Researcher: The target is an acyl-CoA thioesterase from Thermodesulfobacteriota: MPDPFVHRQKVRFRDTDCQGHVFNANYFAYFDDAVTDFLEARGVPYPLVTERGHDMVLVRAECDFRSAAVLGEELAIEVGVERFGRTSFTFVLRATETGSGRTVAEGREVYVVLDRTTGRPCPVPEYLKTALGG

The starting nanobody is: QVQLQESGGGLEQPGGSLRLSCATSGVSYDVILLGWYRQAPGKQRELVATFPSRSRTRYADFVEGRFTISRDNAKNTVYLQMNGLRPEDTAVYYCHAITLDDETDDPLEYWGQGTQVTVSS

In silico complex, binder last:
């Protein structure tokens, strides 16, 4: 695996349900923020990918909920690339609570690369593959 | 298998309208994009409009607000409403679908047979 990126996320009141636990759907928002920051850190933010004539489309997102996170806790969300296909790639994400080290959630996200001119799948471009650690 | 069948093409006057339909079947696959393309004689097939599941509908620049893509989920049908037709819109129009292969996570593309649209000059 290439060098993992870690996104830090505080659990905020707006993320929790009436029992103080992060509502499960909000882990996908945390993962989206983590992926966005990962892309920026690797020099391939979404606007650059668009400027280069490509789109990245999230086509599958999965999350395993391992334990609850509560208001006031901080999550360390590790982002890495599990694999590259010909026209796709897969992020893996692991959220741990920083105080206890417990695993909170694990995610997997499949992206397809499209050529913006044709609207059709195209090979993962070299600049993107290199930036993501391919 | 995903199958696509276009209909609704024909001959029209400049400024007229047509509504293209694409009946979809075999939708047990994950369809992640549906779209319309066109191909005029001697030209490359080009994107007209897409109806993505996860992003905004996108139209080619030449559409200039004249065409609208839509979907009727109950009928498993995608439409292209074409208004303000011009002679340069003359082409074969193709329905296009992209699914995700569950084993490889690679996209698979499907095309219909096409429907002819002719706008008199």
């Amino acid at each position: 695996m290439p060098d993992p990126f870690v996104h830090r996320q505080k659990v905020r009141f707006r993320d929790t349900d009436c029992q103080g636990h992060v509502f499960n759907a909000n882990y996908f928002a945390y993962f989206d923020d983590a992926v966005t920051d990962f892309l920026e850190a690797r020099g391939v933010p979404y606007p650059l990918v668009t400027e280069r004539g490509h789109d990245m489309v999230l086509v599958r997102a999965e999350c395993d909920f391992r334990s609850a996170a509560v208001l006031g806790e901080e999550l360390a969300i590790e982002v890495g690339v599990e694999r590259f296909g010909r026209t796709s790639f897969t992020f893996v994400l692991r959220a741990t609570e920083t105080g206890s080290g417990r695993t909170v959630a694990e995610g997997r996200e499949v992206y397809v690369v499209l050529d913006r001119t044709t609207g059709r799948p195209c090979p993962v471009p070299e600049y993107l593959k290199t930036a993501l650690g391919g | 298998q995903v199958q696509l069948q276009e209909s609704g093409g024909g001959l029209e006057q400049p400024g007229g309208s047509l509504r293209l339909s694409c009946a979809t079947s075999g939708v047990s696959y994950d369809v992640i994009l549906l779209g319309w393309y066109r191909q005029a004689p001697g030209k490359q097939r080009e994107l007209v409009a897409t109806f993505p599941s996860r992003s905004r509908t996108r139209y080619a620049d030449f559409v200039e607000g004249r065409f609208t893509i839509s979907r009727d989920n109950a009928k498993n049908t995608v439409y292209l409403q074409m208004n303000g037709l011009r002679p340069e819109d003359t082409a074969v129009y193709y329905c296009h679908a992209i699914t995700l292969d569950d084993e490889t996570d690679d996209p698979l593309e499907y095309w219909g047979q096409g429907t002819q649209v002719t706008v008199s000059s």

Modeller: All structures and changes in binding here are predictions, not measurements.

Researcher: What does D105→V/P107→N/E109→Y do in the binder's CDR3?

Modeller: D105 forms salt bridges with target R60 and R108, touches V110 and makes a backbone hydrogen bond to S88. P107 rests against target T87, V112 and P121, while E109 pairs with target R120 and touches P121. The variant scores far below the starting design, with no reliable placement on the target. Lost charge pairs and proline rigidity could both contribute.

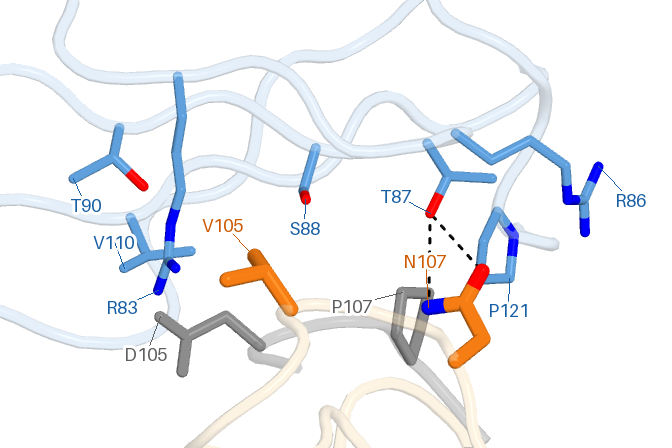
D105→V and P107→N near target S88, V110 and P121, with old side chains gray, new ones orange and target residues blue. Here and below, any dashes link polar atoms that lie close in one sampled model; a bond that most other predictions lack is treated as absent in the text.

Researcher: And T104→Q/E109→D?

Modeller: T104 makes a backbone hydrogen bond to target R83, and E109 lies against target R120. This is predicted to destabilize the complex greatly, leaving its geometry uncertain. Aspartate keeps the charge but may be too short, though T104→Q could also be responsible.

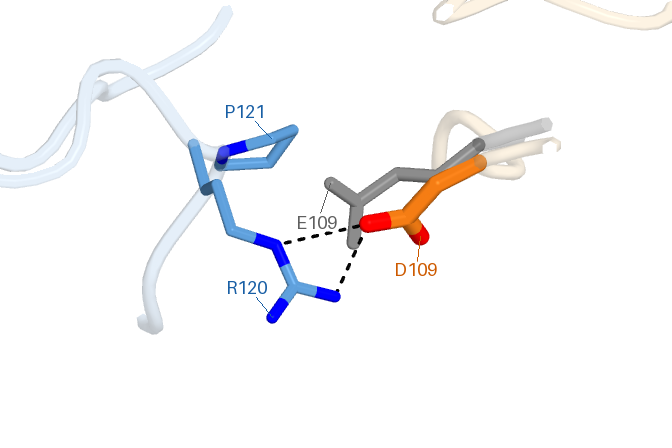
E109→D beside target R120 and P121.

Researcher: What about L33→I/D105→S?

Modeller: L33, in CDR1, contacts target L114, and D105 pairs with target R60 and R108. The variant scores about level with the start. Isoleucine keeps its contact, while serine touches only target V110. A new salt bridge from binder D106 to target R83 may offset those lost.

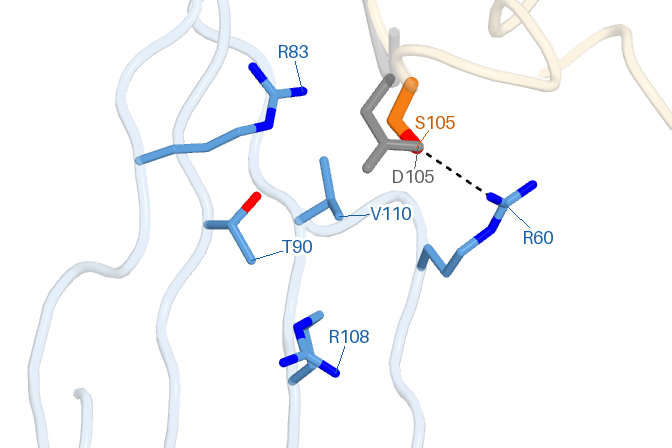
D105→S among target R60, R108 and V110.

Researcher: Suppose the serine comes as I98→V/D105→S.

Modeller: I98, in CDR3, leans on target P121, and D105 has its arginine partners. Predicted binding is essentially unchanged. V98 still reaches that proline, and S105 hydrogen-bonds to target R60 and touches V110, although binder E109 loses its packing against target R120. The charge at 105 seems dispensable.

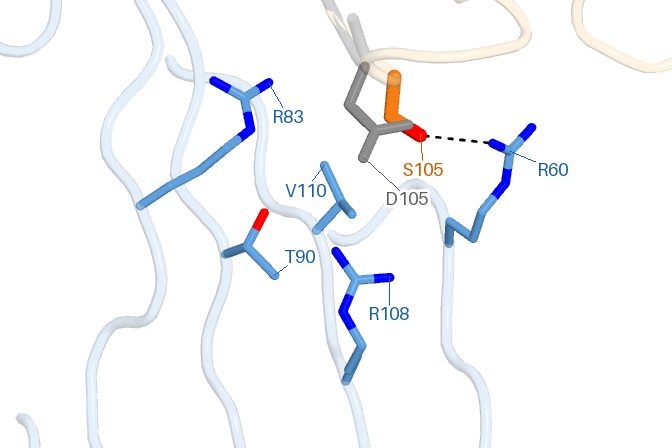
D105→S with target R60, R83 and V110.

Researcher: What happens with D102→G/D105→N?

Modeller: Both CDR3 aspartates form salt bridges with target R60. The change is computed to be roughly neutral, so the start remains the current lead. G102 makes no lasting contact, and N105 touches target V110. Perhaps those salt bridges barely repay the cost of taking their charges out of water.

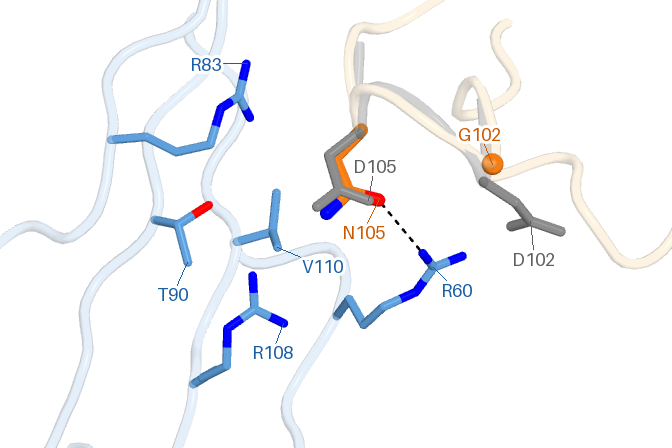
D102→G and D105→N near target R60, R108 and V110.

Researcher: How does D30→E/L33→I/D106→E fare?

Modeller: D30, in CDR1, has no regular partner, L33 meets target L114, and D106 hydrogen-bonds to target S88. The variant is predicted to bind more tightly and becomes the current lead. E30 stays free, and I33 only grazes target L114. E106 lies against target G85 and R86, hydrogen-bonding to the backbone of R86 and T87 as well as to T87 and S88. Glutamate's longer reach into this loop is the likeliest explanation, though it is not isolated.

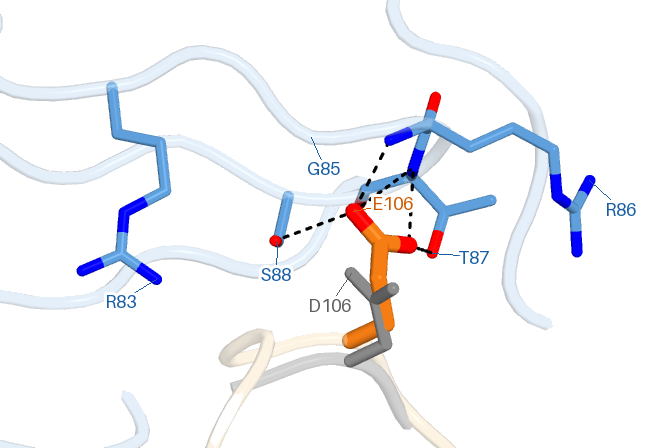
D106→E beside target G85, R86, T87 and S88.

Researcher: From there, what does I33→L/P107→E do?

Modeller: I33 brushes target L114, and P107 sits against target T87, V112 and P121. The pair is computed to be highly unfavorable, and no dependable arrangement emerges. Since leucine at 33 is tolerated in the start, suspicion falls on putting a charge into proline's largely nonpolar site.

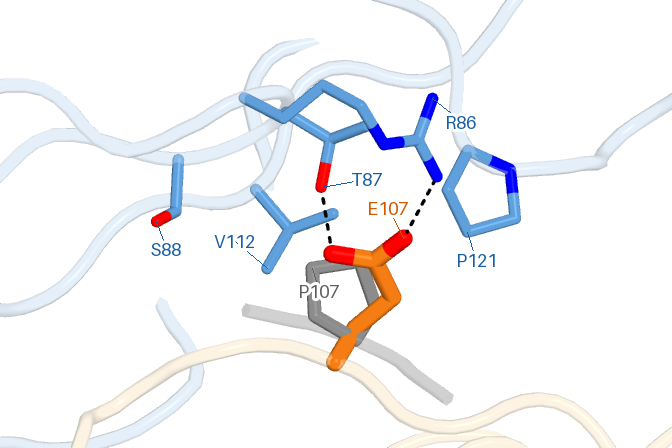
P107→E among target T87, V112 and P121.

Researcher: And E103→A/E109→K, both in CDR3?

Modeller: E103 scarcely reaches target R83, whereas E109 pairs with target R120. The variant is predicted to bind much more weakly, with no clear docking position. Repulsion between lysine and that arginine is a plausible cause.

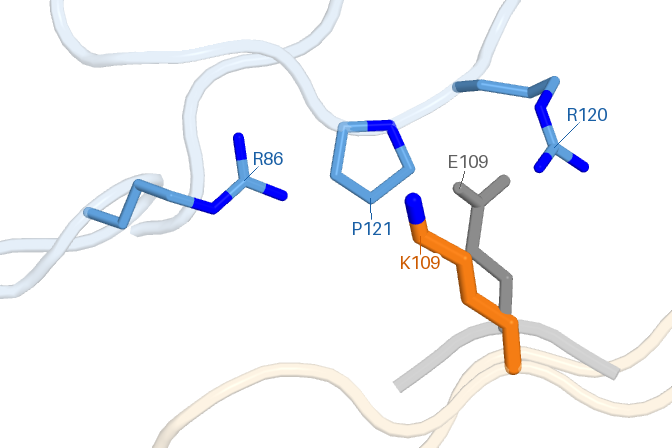
E109→K near target R86, R120 and P121.

Researcher: What of I32→L/E109→V?

Modeller: I32, in CDR1, contacts target V59, and E109 lies along target R120 and P121. This scores far below the current lead, and its contacts cannot be assigned. Valine cannot form a salt bridge, which may matter more than reshaping residue 32.

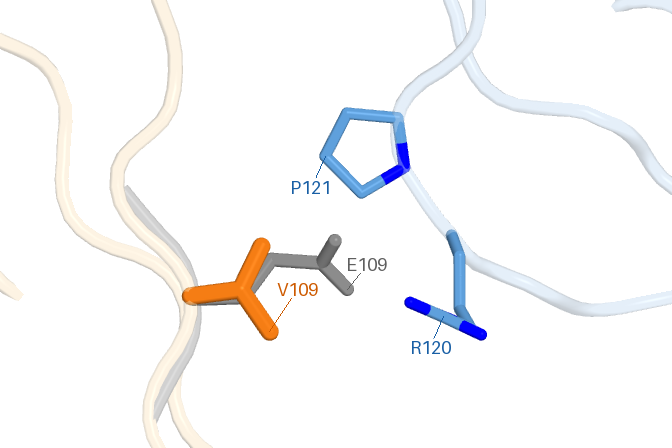
E109→V, overlaid on the earlier design's pose, beside target R120 and P121.

Researcher: How about I98→D/E109→Q?

Modeller: Both old residues touch target P121, and E109 also pairs with target R120. The replacements are predicted to destabilize the complex severely, without a trustworthy placement. Glutamine keeps glutamate's length but lacks its charge, and aspartate removes a hydrophobic contact. Either could be costly.

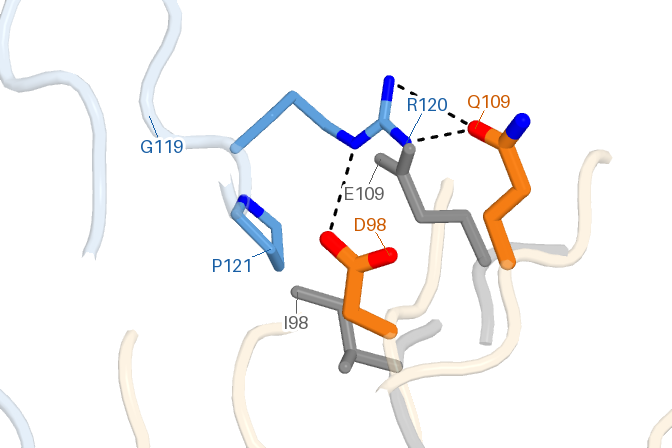
I98→D and E109→Q near target G119, R120 and P121.

Researcher: What comes of T57→P/D105→L?

Modeller: T57, in CDR2, has no persistent contact, and D105 still pairs with target R60 and R108. This is predicted to stabilize the complex and becomes the current lead. L105 gives up the salt bridges, packs against target R83 and V110, and keeps the backbone hydrogen bond to S88. Leucine may suit the valine and the arginine's hydrocarbon stem. P57 gains no partner but could help by stiffening its loop.

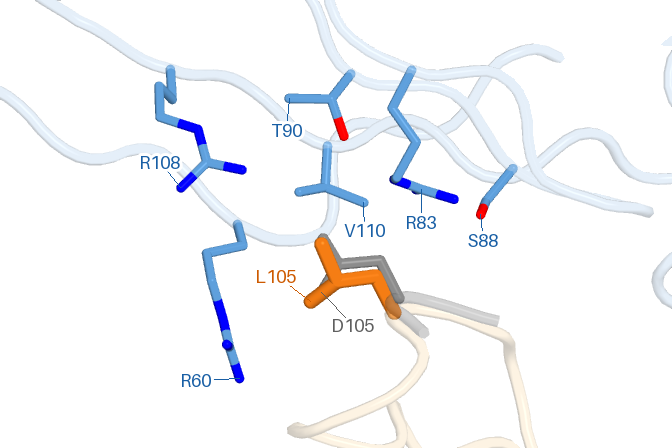
D105→L among target R60, R83, S88 and V110.

Researcher: And I33→V/L105→F on that background?

Modeller: I33 lightly touches target L114, and L105 rests on target R83 and V110. The variant scores below the current lead. V33 keeps its faint contact, but F105 lies against target R60 instead, and binder L100 and D102 lose their contacts with that arginine. The ring may be crowding its neighbors.

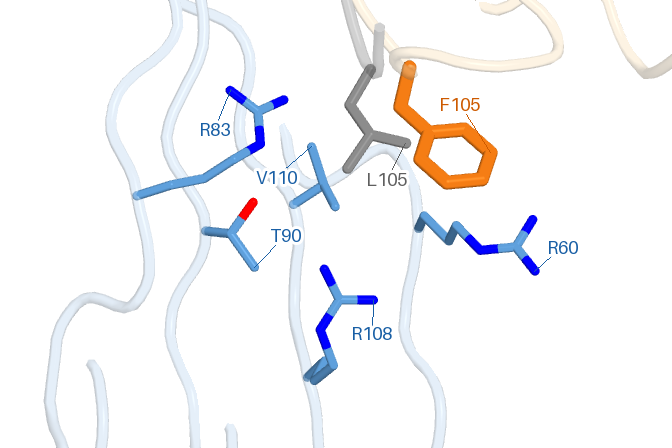
L105→F near target R60, R83 and V110.

Researcher: What does I32→T/R54→E do?

Modeller: I32 touches target V59, and R54, in CDR2, hydrogen-bonds to the backbone of target L58. The pair is computed to be favorable, making this the current lead. T32 keeps its contact, while E54 has no stable partner. Binder I33, R58 and L100 gain packing against target V57, R116 and V110, respectively. The replaced residues' own contacts don't explain the gain, though the interface may settle more snugly.

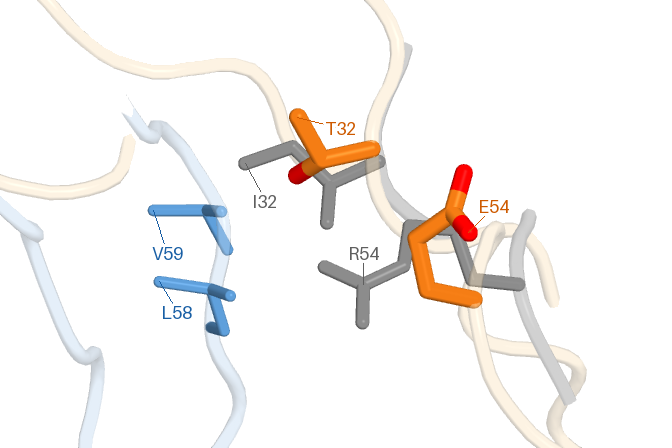
I32→T and R54→E beside target L58 and V59.

Researcher: What about I33→L/P107→Y?

Modeller: I33 now contacts target V57 and L114, and P107 remains against target T87, V112 and P121. This variant is predicted to bind far more weakly, with its orientation unresolved. Tyrosine may be too bulky, and it also releases proline's backbone constraint.

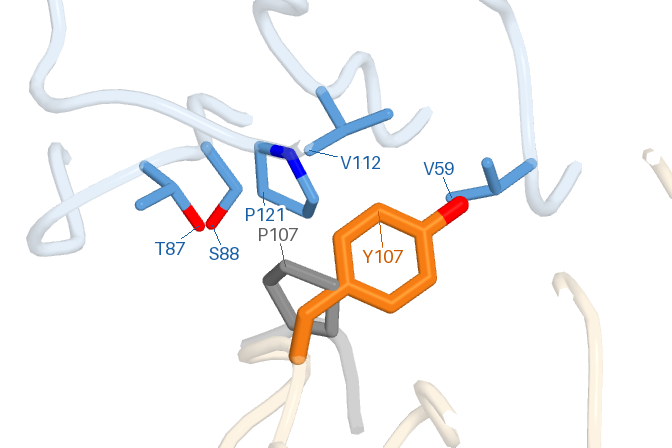
P107→Y among target T87, V112 and P121.

Researcher: And E106→L/P107→H?

Modeller: E106 hydrogen-bonds along target R86 to S88 and by now pairs with R83, while P107 keeps its usual neighbors. The result scores far below the current lead. L106 loses its hold, and H107 hydrogen-bonds to target T87 and touches P121 but misses V112. The binder shifts, with its I33 moving from target V57 to V59. Losing both the polar network and proline's fit probably explains this.

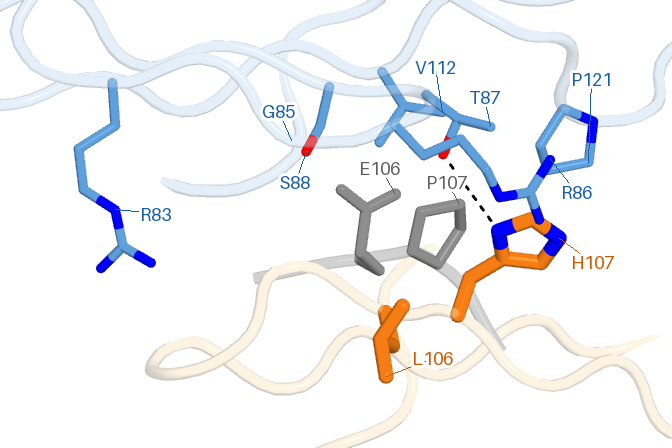
E106→L and P107→H near target R83, T87, V112 and P121.

Researcher: Which design comes out best overall?

Modeller: The one carrying D30→E/I32→T/L33→I/R54→E/T57→P/D105→L/D106→E. It scores far above the start, with a confidently predicted interface: QVQLQESGGGLEQPGGSLRLSCATSGVSYEVTILGWYRQAPGKQRELVATFPSESRPRYADFVEGRFTISRDNAKNTVYLQMNGLRPEDTAVYYCHAITLDDETLEPLEYWGQGTQVTVSS

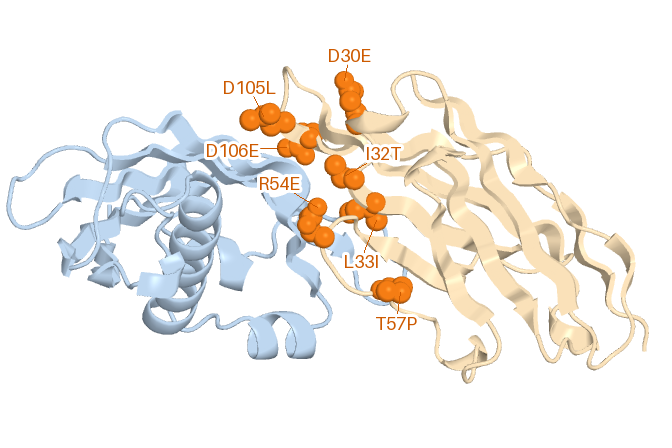
The final complex, with the target pale blue, the binder pale orange and side chains that differ from the start as orange spheres.

Researcher: What does this target want from a binder?

Modeller: The predictions favor a CDR3 with glutamate at 106 for the target's G85 to S88 loop, proline at 107 against target T87, V112 and P121, and glutamate at 109 for target R120. Position 105 needs no charge, and leucine appears to suit it.

Around these, binder T32, I33 and L100 cover the target's hydrophobic V57, V59, V110 and L114, and binder I98 meets target P121. Framework Y37, L47 and W111, never varied, contact the target's T118 to R120 stretch.

The predictions argue against replacing P107 or E109, even conservatively at 109, and more tentatively against an aromatic ring at 105, a hydrophobe at 106 or a charge at 98. Because every variant combines replacements, these individual preferences remain inferences.